The target is a DUF4442 domain-containing protein from the Vibrionaceae. The site considered here combines a β-strand, a neighbouring helix and the loops around them.

The target sequence, which may cover just one domain, is: MDSRVAQANKLLKRFAQEKVKLIDYCEPEIVEISDEHLSLKIPLNDKTKNHLESMYFGALAIGADVAAGLLAMEMAGHSGMDVSLAFKSVQGEFFRRPEADVVFSCYQGSMIREMLDRSCMTGERINEPVSITVTCPDKDGNEPVASFSLTLSLKVASPVAQQQTGS

The starting design is a minibinder of 74 residues: MKKRKAYLRIRFTAPPEDMALVFQIIEEYGITMEEVRNGEMSAEELEEKLKEEFKENGLNVDVEVDAEYVEEDN

Co-folded model of the target and the binder:
């Protein structure tokens, strides 16, 4: 049993319910997670499809955003780091309509860990592009239906800056 | 000649706080995107329509639309 996937889905559910109800509405599910890779699925159903029987672009954006940021959130949580995450910009490419369940994949876990470590060591805000590949395996196999490049911006608060300083 | 398969790319860059509206606007042009894929409208025309719509909504969005038509005899 892969308890990491279960814990990551618990994190995702809590985050969606507390911060962004629209994420929760899309019923996202993490299907794989490792130090290098995260794959997130959003089902195509009545909640996520448009009038053309394909997934809304908004749902695609949600999936890409979660896939890009969740690994950083999970890593920071494990290390007890207080991190501010934002995306400075989003670039997207759309190739085909997604006509089945959609999978969003991030393969850049090592880079994200390096960003966290650098921010922790330097106190600086780190900005790096994160690439998300979007596929519809049941309809289009491994051919991407879209891709996203999100500029992930993160800053780890210094333990001194995070802790009370009045002592 | 049956049909050319078009590679359509819509590239945009926007601040995160505007992304919900940017995606909503792009979604509204879904049928127009198919017209570009079919060669019924130019990529340049779709690009101009998107730029105007973003401007009308007060958004400062960089957008580029490209289409490549591959001549295939299928």
């Amino acid at each position: 049993m892969d308890s990491r996937v279960a814990q990551a889905n618990k994190l995702l559910k809590r985050f969606a319910q507390e911060k962004v109800k629209l994420i929760d509405y899309c019923e996202p599910e993490i299907v794989e997670i490792s130090d290098e890779h995260l794959s997130l699925k959003i089902p195509l159903n009545d909640k996520t499809k448009n009038h053309l029987e394909s997934m809304y672009f908004g749902a695609l954006a949600i999936g890409a955003d979660v896939a890009a940021g969740l690994l950083a959130m999970e890593m920071a949580g494990h290390s007890g780091m207080d991190v501010s995450l934002a995306f400075k910009s989003v670039q997207g490419e759309f190739f085909r309509r997604p006509e089945a369940d959609v999978v969003f994949s991030c393969y850049q876990g090592s880079m994200i860990r390096e960003m966290l470590d650098r921010s922790c060591m330097t106190g600086e805000r780190i900005n790096e592009p994160v690439s998300i590949t979007v596929t519809c395996p049941d309809k289009d196999g491994n051919e991407p239906v879209a891709s996203f490049s999100l500029t992930l911006s993160l800053k780890v608060a210094s333990p001194v800056a995070q802790q009370q300083t009045g002592s | 000649m049956k049909k050319r398969k078009a590679y359509l790319r819509i590239r945009f860059t926007a601040p995160p706080e505007d992304m919900a509206l940017v995606f909503q606007i792009i979604e509204e042009y879904g049928i127009t995107m198919e017209e570009v894929r079919n060669g019924e409208m130019s990529a340049e025309e779709l690009e101009e329509k998107l730029k105007e719509e973003f401007k009308e909504n007060g958004l400062n969005v960089d957008v580029e639309v490209d289409a490549e038509y591959v001549e295939e005899d299928n």

All structures and outcomes described here are computed predictions, plausible but unverified by measurement. Each candidate is made from the best design so far, called the reference, and compared with it. The first reference is the starting design, which cannot be placed on the target with confidence.

## Candidate 1: M19L and F23A

The mutations M19L and F23A yield parity in predicted affinity. Both lie in the binder's first helix, where one exchanges methionine for branched leucine and the other removes an aromatic ring. Neither design has a reliable binding position, so there are no contacts to compare. The reference is unchanged.

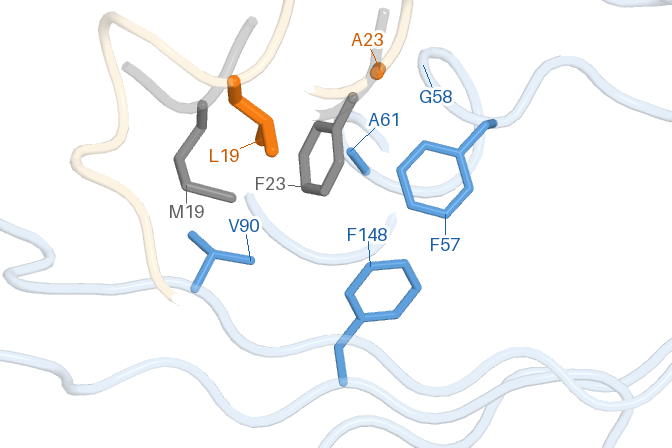
Binder mutations F23A and M19L, with old side chains in gray, new ones in orange, and target F57, A61 and V90 in blue. These views use one predicted model apiece and draw its polar contacts as dashes; the discussion ignores those that don't recur across predictions.

## Candidate 2: R9I and F12Y

For R9I with F12Y, the prediction is, in a word, worse. The binder's first strand loses a positive charge and gains a hydroxyl on an aromatic ring. With the placement still uncertain, no contact can explain the decline, and both mutations are dropped.

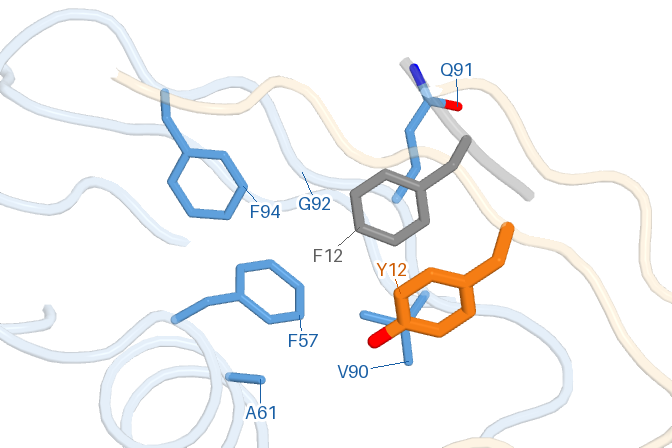
Binder mutation F12Y, with target F57, V90, G92 and F94.

## Candidate 3: Y7D and E27F

Against the target, the variant carrying Y7D and E27F is predicted to perform about as well as the reference. An acid replaces a ring in the binder's first strand, and a ring replaces an acid in its first helix. No dependable binding position emerges, and the starting design stays.

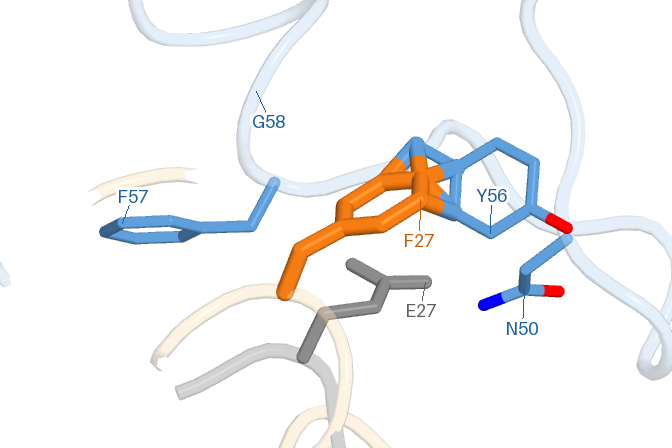
Binder mutation E27F, with target N50, Y56 and F57.

## Candidate 4: F23A and I31D

Together, F23A and I31D appear to boost modelled binding. The binder now takes a defined position, with A23 in its first helix resting against target F57 and D31 hydrogen-bonding to target H51.

The small alanine may let the helix approach the target's ring, while aspartate offers the histidine a polar partner that isoleucine cannot. F23A brings no gain alongside M19L, which hints that D31 matters, although neither mutation is tested alone. Both enter the reference.

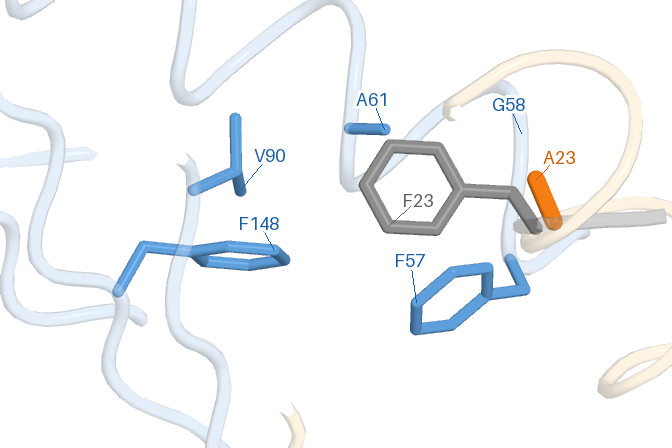
Binder mutation F23A, with target F57, G58 and A61.

## Candidate 5: A6K and I26L

The result for A6K and I26L is that predicted binding improves greatly. Position 6, in the binder's first strand, makes no steady target contact before or after, and helix position 26 lies against target F57 as either isomer.

The new contacts arise elsewhere: binder R9 forms a salt bridge with target E93, binder P16 meets target V90, and binder M33 reaches target F57. Leucine suits helices better than β-branched isoleucine and may help seat the binder, but its share cannot be separated from that of K6. Both are carried forward.

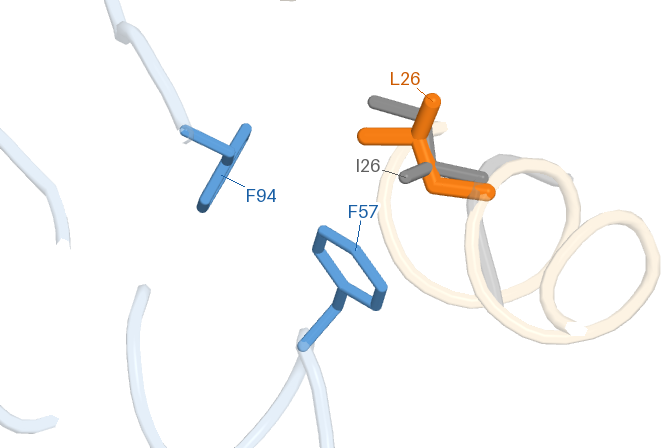
Binder mutation I26L, with target F57 and F94.

## Candidate 6: L8P and L50I

Following L8P and L50I, the binder is expected to hold the target less tightly. Binder L8 only grazes target F94 and F95, and proline grazes F94 alone. Position 50, in the binder's second helix, has no lasting target contact in either form, while binder P16 loses target V90. Proline lacks a backbone amide hydrogen and may distort the first strand. Neither mutation is kept.

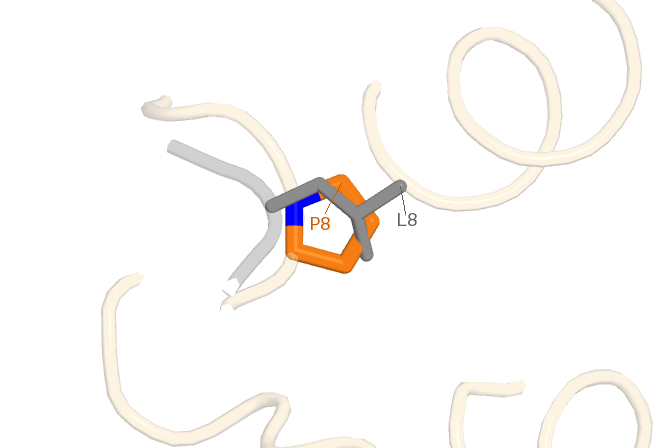
Binder mutation L8P, with no target residue near enough to be drawn.

## Candidate 7: L8P and A14V

Pairing L8P with A14V gives a loss of predicted affinity. In the binder's first strand, V14 preserves alanine's backbone hydrogen bond to target V90. Binder F12 slips off V90, however, while binder M19 gains target A61. A second decline with proline supports the idea of a disturbed strand without clearing valine, and the reference stands.

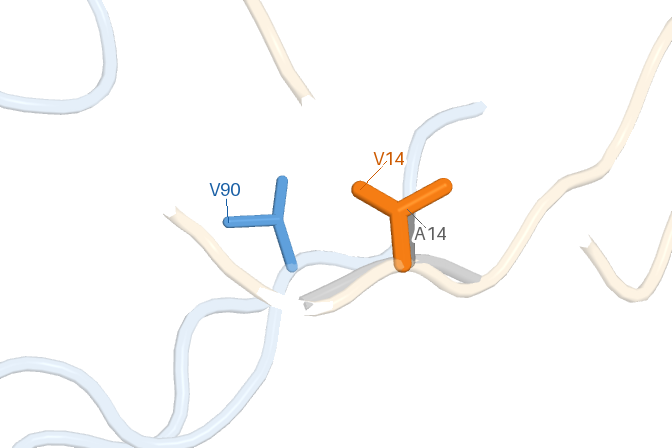
Binder mutation A14V, with target V90.

## Candidate 8: F12S and E27L

Summed up briefly, F12S with E27L is predicted to be far worse, and the binder can no longer be placed reliably. In the reference, binder F12 lies across target V90, G92 and F94 and shares a backbone hydrogen bond with G92. Binder E27 nestles against target N50, Y56 and F57, hydrogen-bonding to N50 and to the backbone of F57.

Serine cannot cover the ring's surface, and a leucine side chain cannot form hydrogen bonds, so two anchors probably go at once. The candidate is discarded.

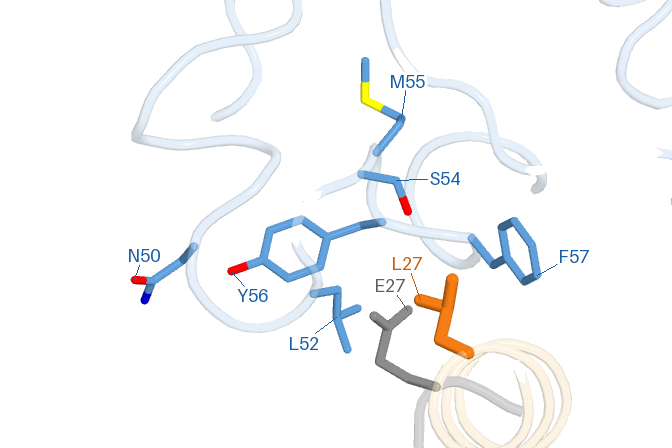
Binder mutation E27L, with target N50, Y56 and F57.

## Candidate 9: F12S and L26F

The variant with F12S and L26F performs worse than the reference in the prediction. Binder S12 keeps the backbone bond to target G92 but gives up the ring's packing, while binder F26 touches target F94 as well as F57. The binding position survives this time, suggesting that E27L contributes to the previous collapse, although F26 may also compensate here. The pair is not retained.

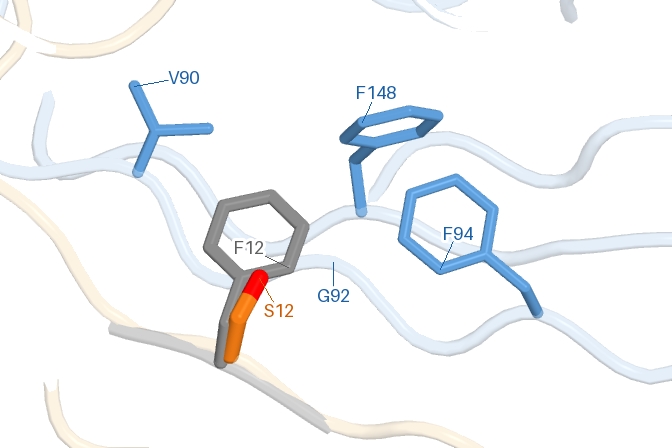
Binder mutation F12S, with target V90, G92, F94 and F148.

## Candidate 10: Y7W and R9Y

In combination, Y7W and R9Y appear to compromise modelled binding severely. On the binder's first strand, Y7 rests on target F95, which the larger tryptophan merely brushes. Binder Y9 contacts target E93 and F95, but replaces arginine's salt bridge to E93 with a hydrogen bond. Two bulky rings may fit poorly side by side, though the contacts do not fully explain so large a decline. The reference is kept.

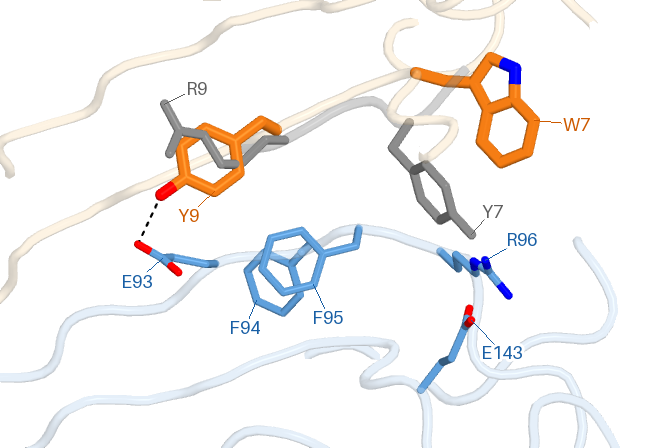
Binder mutations R9Y and Y7W, with target E93, F95 and R96.

## Candidate 11: I10F and F12Y

For I10F and F12Y, the finding is that predicted binding deteriorates. Both binder strand positions keep their backbone bonds, and F10 adds packing against target F57 and F94. Yet target V90 loses its contacts with binder residues 12 and 16. The extra bulk may push this stretch of the binder out of place, and both mutations are set aside.

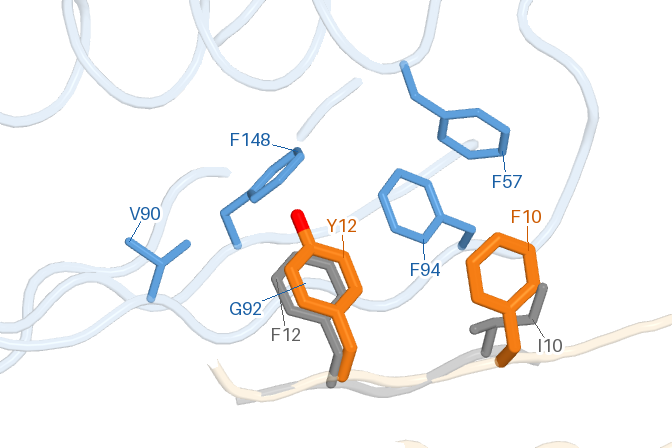
Binder mutations F12Y and I10F, with target F57, V90, G92 and F94.

## Candidate 12: A20F and V61E

With A20F and V61E, the binder is expected to bind more tightly. In its first helix, A20 has no steady partner, whereas phenylalanine reaches A61 and I62 on the target helix. Binder loop position 61 makes no stable target contact either way.

Binder F12 also gains target F148, and binder M19 gains target A61 and D65. In exchange, binder R9 loses its salt bridge to target E93, and binder P16 leaves target S89 and V90. Burial of more nonpolar surface by F20 is a plausible cause, though it is not isolated. Both mutations join the reference.

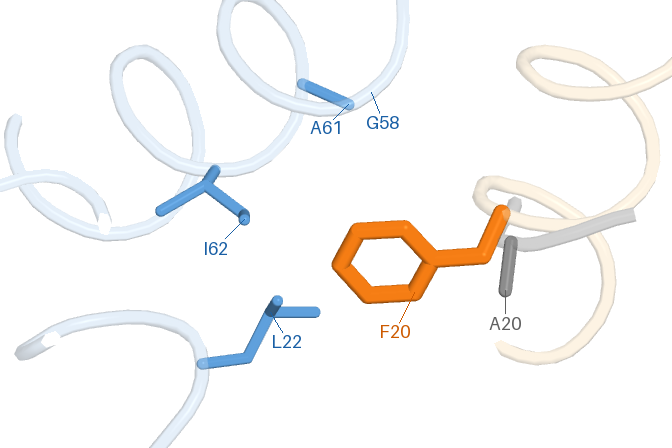
Binder mutation A20F, with target L22, G58, A61 and I62.

## Candidate 13: I10R and E27R

Introducing I10R and E27R produces a large loss of predicted affinity, leaving no trustworthy binding position. In the reference, binder I10 pairs through its backbone with target F94, and binder E27 bonds to target N50 and the F57 backbone. An arginine side chain donates hydrogen bonds where glutamate accepts them, and at position 10 it brings charge into largely nonpolar surroundings. Either could be responsible, and neither is kept.

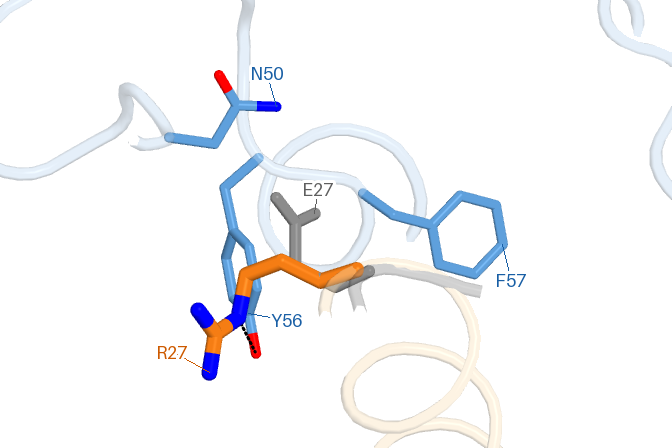
Binder mutation E27R, with target N50, Y56 and F57.

## Candidate 14: D31T and R37L

The computed verdict on D31T with R37L is, simply put, worse. In the binder's first helix, T31 only skims target H51 and L52, forfeiting aspartate's hydrogen bond to H51. Binder L37 removes a positive charge close to target R97 but finds no steady contact of its own. Any relief from repulsion seems too small to offset the lost bond, and the reference remains.

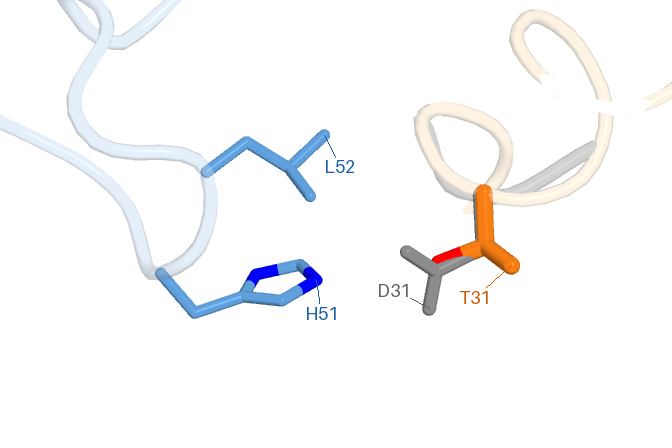
Binder mutation D31T, with target H51 and L52.

## Candidate 15: I10F and A14L

The I10F and A14L variant is predicted to fare far worse than the reference. Both binder strand residues keep their backbone bonds and add packing, F10 against target F57 and F94, and L14 against target V90. Binder R9 also regains its salt bridge to target E93.

However, binder F12 loses target V90 and F148, and binder L26 loses target F94. The enlarged side chains seem to displace neighbours that already fit well, so the added contacts may come at a net cost. Both mutations are dropped.

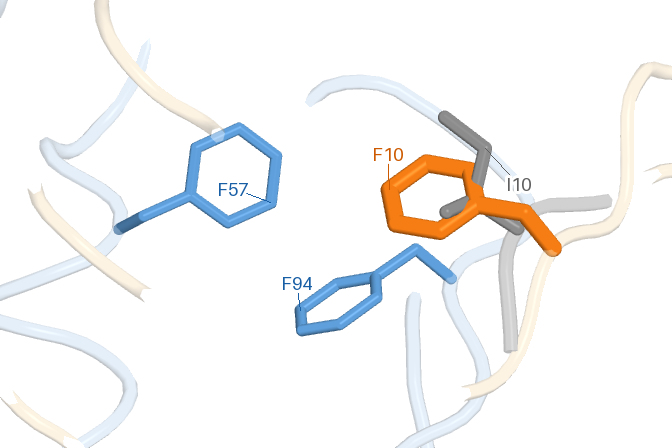
Binder mutation I10F, with target F57 and F94.

## Candidate 16: Y7E and G30Q

Jointly, Y7E and G30Q appear to strengthen predicted binding. Binder strand position 7 trades its contact with target F95 for packing and a salt bridge with target R96. In the binder helix, G30 scarcely reaches target L52, whereas Q30 lies against target F57.

Binder R9 recovers its salt bridge to target E93, although binder E27 stops packing against target N50 and binder E72 nears the like charge of target E143. Better charge pairing and fuller coverage of F57 may both contribute. This candidate becomes the reference.

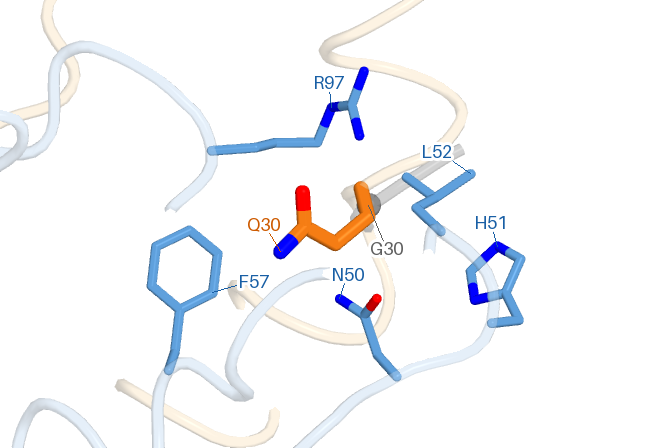
Binder mutation G30Q, with target H51, L52 and F57.

## Candidate 17: M19L and L21K

The conclusion for M19L and L21K is that predicted binding holds roughly steady. In the binder's first helix, L19 keeps methionine's contacts with target A61 and V90 but not D65, suggesting that the last is dispensable. Binder position 21 has no regular target contact as leucine or lysine. The reference is unchanged.

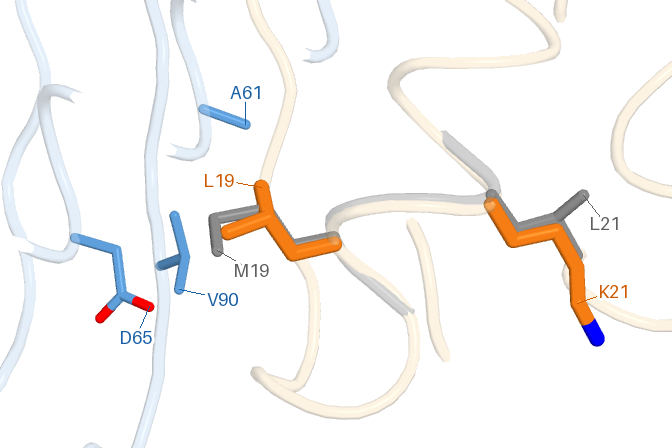
Binder mutations M19L and L21K, with target A61, D65 and V90.

## The resulting interface

The best design overall is candidate 16, which carries A6K, Y7E, A20F, F23A, I26L, G30Q, I31D and V61E. It is predicted to bind far better than the starting design, through a confidently modelled interface.

Its sequence is: MKKRKKELRIRFTAPPEDMFLVAQILEEYQDTMEEVRNGEMSAEELEEKLKEEFKENGLNEDVEVDAEYVEEDN

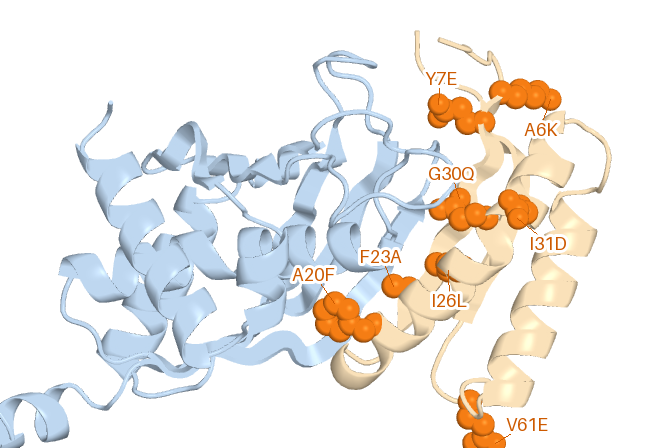
The final complex, with the target in pale blue, the binder in pale orange, and side chains that differ from the start as orange spheres.

The predictions favor a binder that pairs one strand with the target and lays a helix beside it. Along the strand, binder I10, F12 and A14 form backbone hydrogen bonds to target F94, G92 and V90, respectively. Phenylalanine is preferred at position 12, with the smaller isoleucine and alanine on either side. Complementary charges extend the interface, as binder E7, R9 and E34 pair with target R96, E93 and R97.

On the binder helix, the favored pattern is a flexible or branched nonpolar residue at 19, an aromatic ring at 20 against target A61 and I62, and a small residue at 23 that joins L26, Q30 and M33 around target F57. Acidic side chains at binder positions 27 and 31 supply hydrogen bonds to target N50, H51 and the F57 backbone.

Because the mutations come in pairs, these individual preferences remain inferences. With that caveat, the predictions argue against proline in the binder's pairing strand, bulky rings at both 7 and 9, replacing or crowding F12, and giving up the acids at 27 and 31.